How does a small protein hold on to the exposed edge of a β-strand? Its backbone must supply matching hydrogen bonds, while its side chains must suit a patchwork of greasy and charged neighbours. That is the problem posed by this site on a bacterial restriction endonuclease.

Our target: MYSQIRQAIADIEWPPGSGSFTIRKQSGKKRGEGSGVKPIKDACMAKLQGFGWDLETTLDIATFTRPGPIDATCYVKSKEKYFALEWETGNISSSHRAVNKMAVGLLKEILIGGVLILPTRELYQYLTDRIGNFRELAPYFPMWKALNIKEGFLAIIAVEHDHASTDVPRIGKGTNGRAMG

Our starting minibinder, 72 residues long: MEEEESDSEEEEAKIKLLDNAVVVERRVRVGGRRIYEVIIYFWSDGLSDEDREELRKRANDDLDEFLEEVDD

This is the structural model for those sequences.
């Protein structure tokens, strides 16, 4: 299961069909100029679905209004618990919420594992400035390490590009193709 | 993050044993792609120091196998 996540990340490519992950070498710090991540997220989720993962799964973990779906889950029969994965496409507060939701799932023994995927700081510089990155989560690890979880794991995986080049297009944001600025 | 060796491109894991967890921080290569991971493995009380050391070693070598073994 975890090795399937690594493989899905290792298979990320941009542009499509190129065989490598080349990000457009263009700062994301100016409005409308950074890359999104949704197309590469969607390709990873499709690969996980091919491995047998369930996409957009609703689990009743820590919600009191509408529980949002989890990007991908896998049922671990031997543990009678779920393995959950979130790919962060929102801002840093969405990232904190995703980790805390998975931590609650671990505390309630609904999950055996929780994984958050987000970019490294190095990749982040070429993405829109709203997307969270690994450096922004690092100060919170002392809190997560101290949780009294009976059994399981909580993981953060940082995705990074292979190359940066001006010769590739920006990754789209996954809306109707219209720039929002 | 205080452990900035993650930028050194080394593939070795950094392992910290805490009272209730093993923390693994590593950069791995899968098909030439560098992947950076921070994993916190939790347990309840009752593990000996020897059991925790064994979990640390296995977490460094094979995460999927480690998960299957705790199913015993």
């Amino acid at each position: 299961m975890y090795s399937q996540i690594r493989q899905a990340i290792a298979d990320i490519e941009w542009p499509p069909g190129s065989g490598s992950f080349t990000i457009r070498k263009q700062s994301g710090k100016k409005r409308g100029e950074g890359s999104g991540v949704k197309p590469i997220k969607d390709a990873c989720m499709a690969k996980l679905q091919g491995f047998g993962w369930d996409l957009e799964t609703t689990l009743d973990i820590a919600t009191f209004t509408r529980p949002g779906p989890i990007d991908a889950t896998c049922y671990v029969k031997s543990k009678e618990k779920y393995f959950a994965l979130e790919w962060e496409t929102g801002n840093i507060s969405s990232s904190h919420r995703a980790v805390n939701k998975m931590a609650v799932g671990l505390l309630k023994e609904i999950l055996i594992g929780g994984v958050l995927i987000l970019p490294t700081r190095e990749l982040y510089q070429y993405l829109t400035d709203r997307i969270g990155n690994f450096r922004e989560l690092a100060p919170y690890f002392p809190m997560w390490k101290a949780l009294n979880i009976k059994e399981g794991f909580l993981a953060i995986i940082a995705v990074e590009h292979d190359h940066a080049s001006t010769d590739v297009p920006r990754i789209g944001k996954g809306t109707n193709g219209r720039a929002m600025g | 993050m205080e452990e900035e060796e993650s930028d050194s491109e080394e593939e070795e894991a950094k392992i910290k044993l805490l009272d209730n967890a093993v923390v693994v921080e590593r950069r791995v290569r899968v098909g030439g792609r560098r992947i950076y991971e921070v994993i916190i493995y939790f347990w309840s009380d009752g593990l000996s120091d020897e059991d925790r050391e064994e979990l640390r070693k296995r977490a460094n070598d094979d995460l999927d196998e480690f998960l299957e073994e705790v199913d015993d």

The binder's third strand pairs with that edge, and its second helix lies near the target's N-terminus. Each step makes one or two swaps in the working design, the best so far. All structures and binding effects here come from computation, not measurement.

## Step 1: Leu18 and Glu37

p.Leu18Gln/p.Glu37Gln is predicted to impair binding severely. Beforehand, the binder's Leu18 rests on target Lys145, while Glu37 hydrogen-bonds to target Tyr2 and forms a salt bridge with Arg6. Losing that charge may matter, but the variant cannot be placed reliably, and we cannot separate the swaps. We keep the starting design.

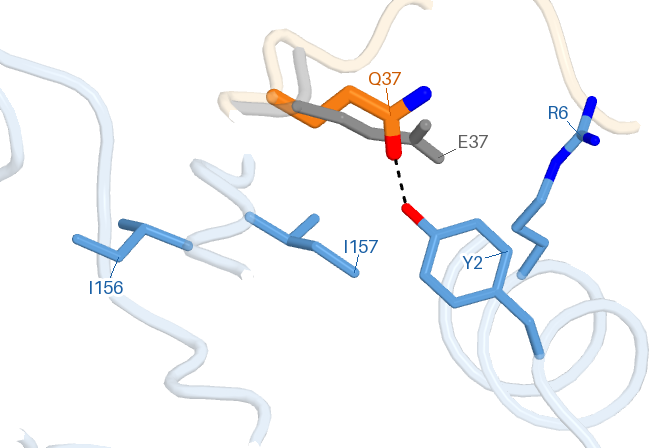
Here is p.Glu37Gln near target Tyr2 and Arg6, with the old side chain gray, the new one orange and target residues blue. These views use one predicted model apiece and draw its polar contacts as dashes; the discussion ignores those that don't recur across predictions.

## Step 2: Val28

Here's what p.Val28Ser does to this binder: it raises predicted affinity. On the second strand, valine presses against target Arg6, whereas serine only grazes it. The smaller side chain may let the neighbouring strand settle, since binder Arg34 gains a backbone hydrogen bond with target Glu160. We carry Ser28 forward.

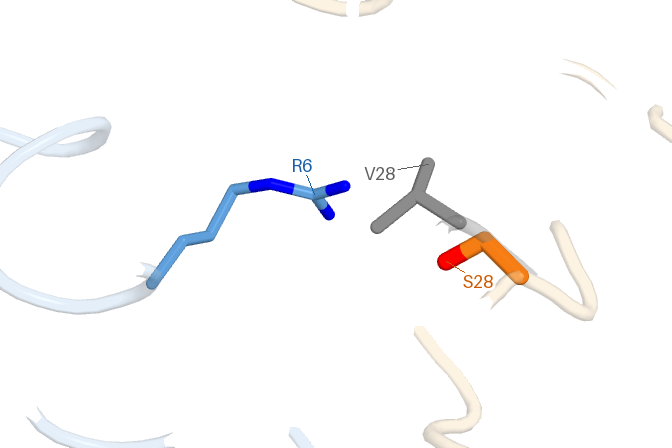
We see p.Val28Ser beside target Arg6.

## Step 3: Ser44

In the p.Ser44Ala variant, the modelled bond with the target is about as strong as in the working design. Either loop residue pairs its backbone with that of target Lys150, so the hydroxyl seems dispensable. Serine stays.

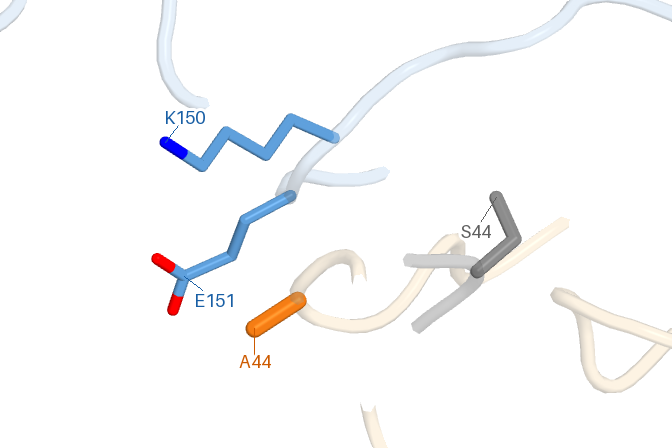
This is p.Ser44Ala near target Lys150 and Glu151, with the old binder overlaid on the new pose.

## Step 4: Asp71 and Asp72

Now we examine p.Asp71Leu/p.Asp72Asn. Predicted binding is enhanced. Neither aspartate holds a lasting contact, nor does the new Asn72, but Leu71, ending the second helix, lies against target Tyr2 and Phe153. Covering those aromatic rings plausibly explains the gain, although the swaps are untested separately. We keep both.

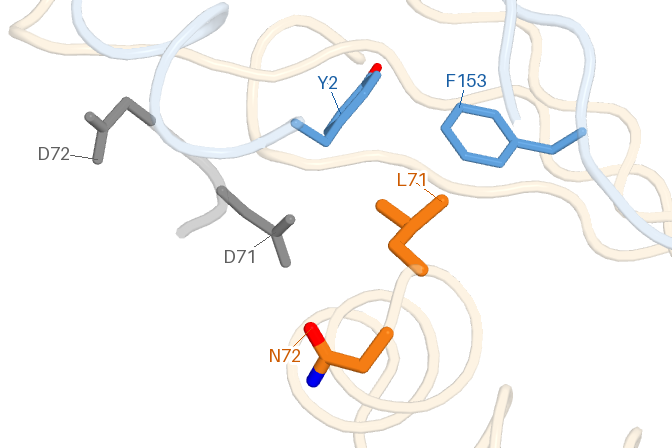
Target Tyr2 and Phe153 appear with p.Asp71Leu/p.Asp72Asn, the old binder overlaid on the new pose.

## Step 5: Ala21 and Ile40

p.Ala21Lys/p.Ile40Glu is expected to weaken binding. Binder Lys21 adds a hydrogen bond to the backbone of target Lys145. Glu40 preserves the strand pairing but loses isoleucine's contact with target Trp144, and a carboxylate likely suits that hydrophobic spot poorly. We take neither swap.

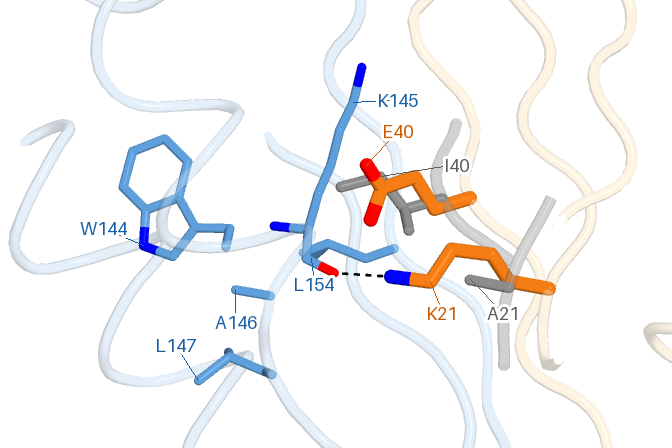
Here p.Ala21Lys/p.Ile40Glu is drawn with target Trp144, Lys145 and Leu154.

## Step 6: Asn72

What does p.Asn72Pro do? It leaves computed affinity about the same. Unlike asparagine, proline nestles against target Val76, Phe83 and Phe153, and its backbone bonds to Met1 and Tyr2. The contacts don't explain why this brings no gain. Asn72 remains.

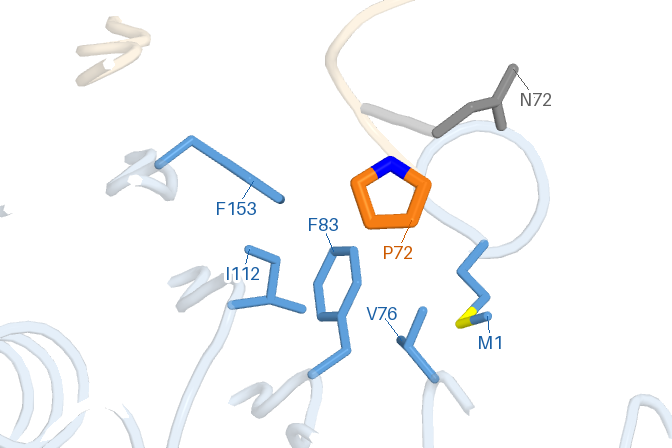
We see p.Asn72Pro among target Met1, Val76, Phe83 and Phe153.

## Step 7: Ala21 and Val38

With p.Ala21Lys/p.Val38Phe, binding is expected to be about as strong as in the working design. Binder Phe38 retains valine's contacts with target Phe134 and Phe141 and extends to Lys145 and Ile156, while binder Lys21 bonds to the target backbone. Losses elsewhere, including binder Glu37's contact with target Ile157, may offset this. The working design stands.

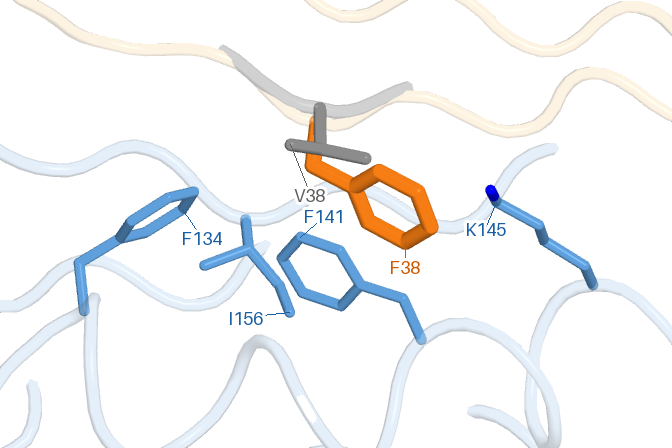
This view shows p.Val38Phe with target Phe134, Phe141, Lys145 and Ile156.

## Step 8: Ile40 and Ser44

Next we examine p.Ile40Glu/p.Ser44Ala. Modelled binding is diminished. Both positions keep their backbone pairing, but Glu40 again loses touch with target Trp144. Since the alanine swap alone was neutral earlier, glutamate is the likely cause. We drop both.

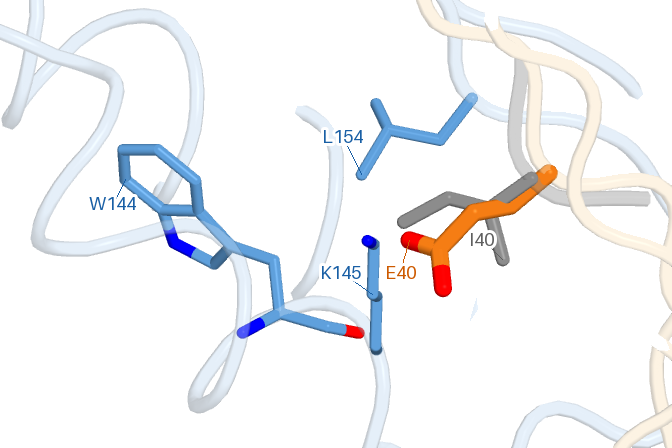
Target Trp144, Lys145 and Leu154 are shown around p.Ile40Glu.

## Step 9: Tyr41 and Phe42

p.Tyr41Lys/p.Phe42Trp is predicted to improve binding. Binder Lys41 still leans on target Phe153. Trp42 keeps phenylalanine's contact with target Ile149, adds Phe153 and Leu154, and hydrogen-bonds to the backbone of Leu147. An indole offers more surface and an NH donor, which may explain the gain, though credit belongs to the pair. Both join the working design.

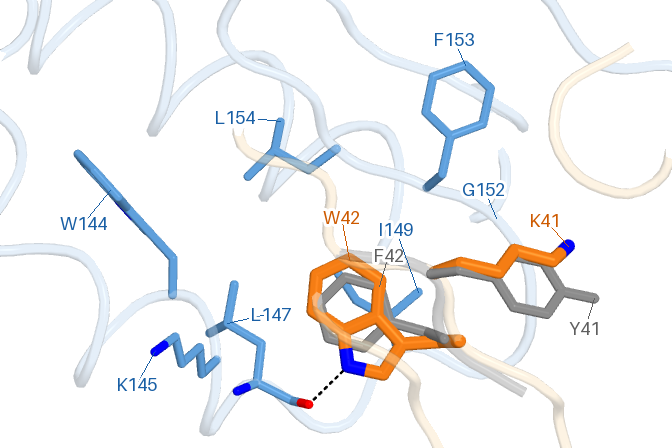
Here is p.Tyr41Lys/p.Phe42Trp near target Leu147, Ile149, Phe153 and Leu154.

## Step 10: Gly32 and Glu37

Here's what p.Gly32Arg/p.Glu37Leu does: it sharply lowers predicted affinity. No dependable complex emerges, so we have only the old contacts. Binder Gly32 sits in a loop, brushing target Asp162, and may supply needed flexibility. Leucine cannot reproduce Glu37's polar bonds to target Tyr2 and Arg6. As in step 1, losing that glutamate is suspect but not isolated. We keep neither swap.

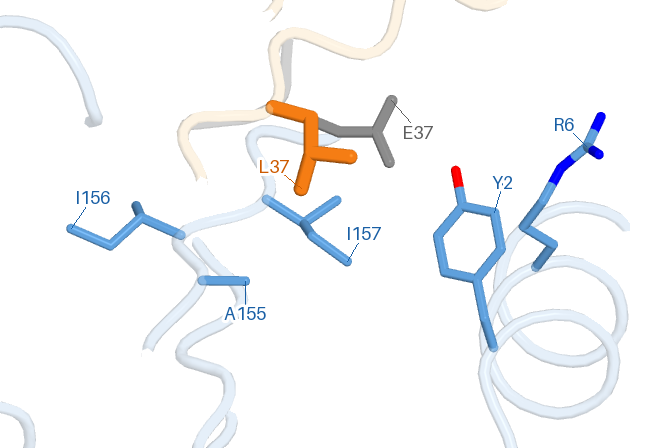
We see p.Glu37Leu beside target Tyr2, Arg6 and Ile157.

## Step 11: Ile39 and Ser44

In the p.Ile39Met/p.Ser44Gln variant, the computed bond is weaker than in the working design. Methionine fits more closely against target Tyr2, Phe153 and Ala155, but binder Lys41 loses its hold on Phe153, and Gln44 retains only the backbone bond to target Lys150. Perhaps the lost packing outweighs the new. We set both aside.

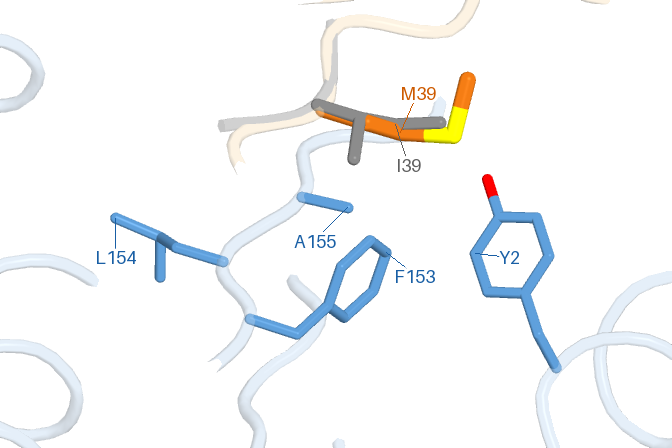
This is p.Ile39Met with target Tyr2, Phe153 and Ala155.

## Step 12: Arg33 and Ile40

Consider p.Arg33Gln/p.Ile40Tyr. Predicted binding is reduced. Gln33 still touches target Ile12 and Phe21, but lacks arginine's salt bridge to target Asp162 and its hydrogen bonds to the Ile9 and Ile12 backbones. Binder Tyr40 preserves isoleucine's contacts and adds a hydrogen bond, so the missing arginine seems the likelier cause. Neither swap goes forward.

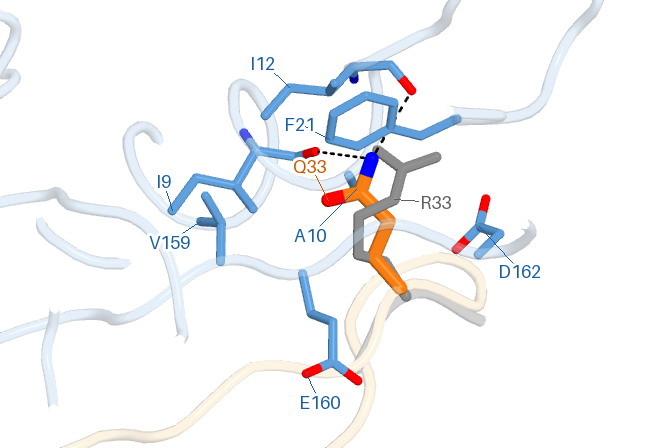
Target Ile9, Ile12, Phe21 and Asp162 appear with p.Arg33Gln.

## Step 13: Arg26 and Arg33

p.Arg26Pro/p.Arg33Asn is expected to impair binding greatly. Pro26 removes a positive charge near target Arg6 and meets target Phe134, but Asn33 sustains none of arginine's contacts. Proline may also distort the binder's second strand, so either swap could contribute. Both arginines stay.

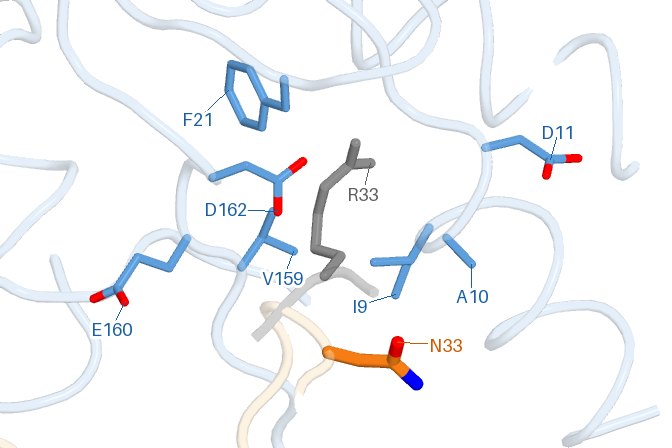
Here p.Arg33Asn is drawn with target Ile9, Phe21 and Asp162.

## Step 14: Arg34 and Tyr36

What does p.Arg34Lys/p.Tyr36Gln do? It keeps modelled affinity roughly unchanged. Lysine maintains arginine's salt bridge and backbone bond with target Glu160. Glutamine stays paired with target Ala158 and adds contacts with Thr120 and Phe134, apparently for little net benefit. We leave the working design alone.

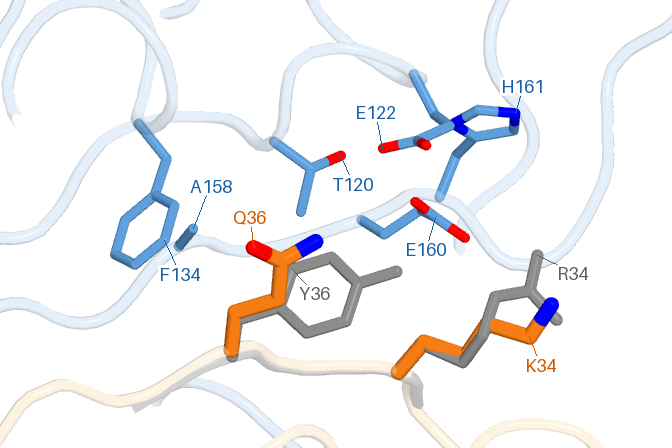
We see p.Arg34Lys/p.Tyr36Gln near target Thr120, Phe134, Ala158 and Glu160.

## Step 15: Tyr36 and Val38

In the p.Tyr36Gln/p.Val38Phe variant, the predicted bond is stronger than in the working design. Gln36 again adds contacts with target Thr120 and Phe134, and now hydrogen-bonds to Glu122. Phe38 reaches beyond valine's contacts to target Trp144, Lys145 and Ile156. Each swap appeared earlier in a neutral pair. They share one face of the strand, so perhaps removing tyrosine's ring helps accommodate phenylalanine's. We keep both.

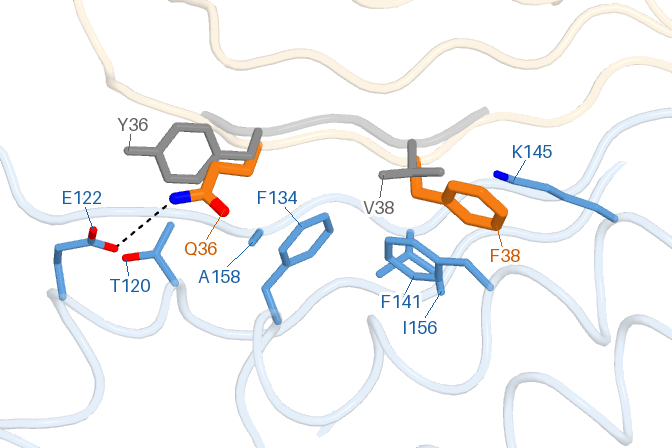
This view shows p.Tyr36Gln/p.Val38Phe with target Thr120, Glu122, Phe134, Phe141 and Lys145.

## What this target wants

That last variant is our best overall, predicted to bind far better than the start. It carries p.Val28Ser/p.Tyr36Gln/p.Val38Phe/p.Tyr41Lys/p.Phe42Trp/p.Asp71Leu/p.Asp72Asn.

Its sequence: MEEEESDSEEEEAKIKLLDNAVVVERRSRVGGRRIQEFIIKWWSDGLSDEDREELRKRANDDLDEFLEEVLN

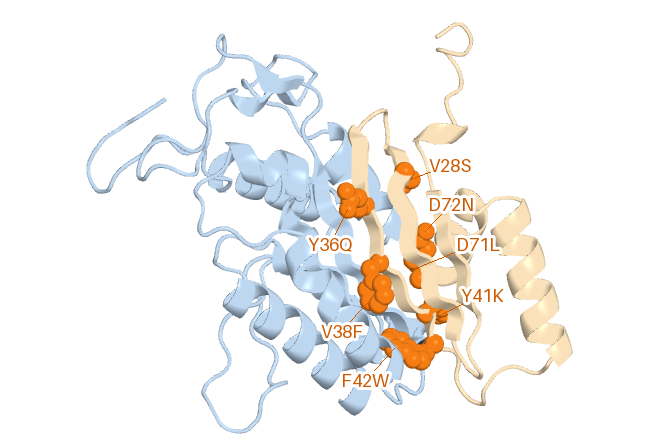
The final complex shows the target pale blue, the binder pale orange and the changed side chains as orange spheres.

The predictions favor a binder whose backbone pairs with the target's edge along positions 34 to 44. They favor hydrophobic side chains where the target is greasy: Phe38 against target Phe134 and Phe141, Ile40 against Trp144, Trp42 against Ile149, and Leu71 against Tyr2 and Phe153. Polar sites call for specific partners: binder Arg33 for target Asp162 and nearby backbone, a positive residue at 34 for Glu160, Gln36 for Glu122, and Glu37 for Tyr2 and Arg6. At binder position 28, small serine is preferred to valine.

Most of this evidence comes from paired swaps, but it argues against glutamate at 40 and against removing the charges at 33 and 37. It also warns us that extra contacts alone need not improve predicted binding.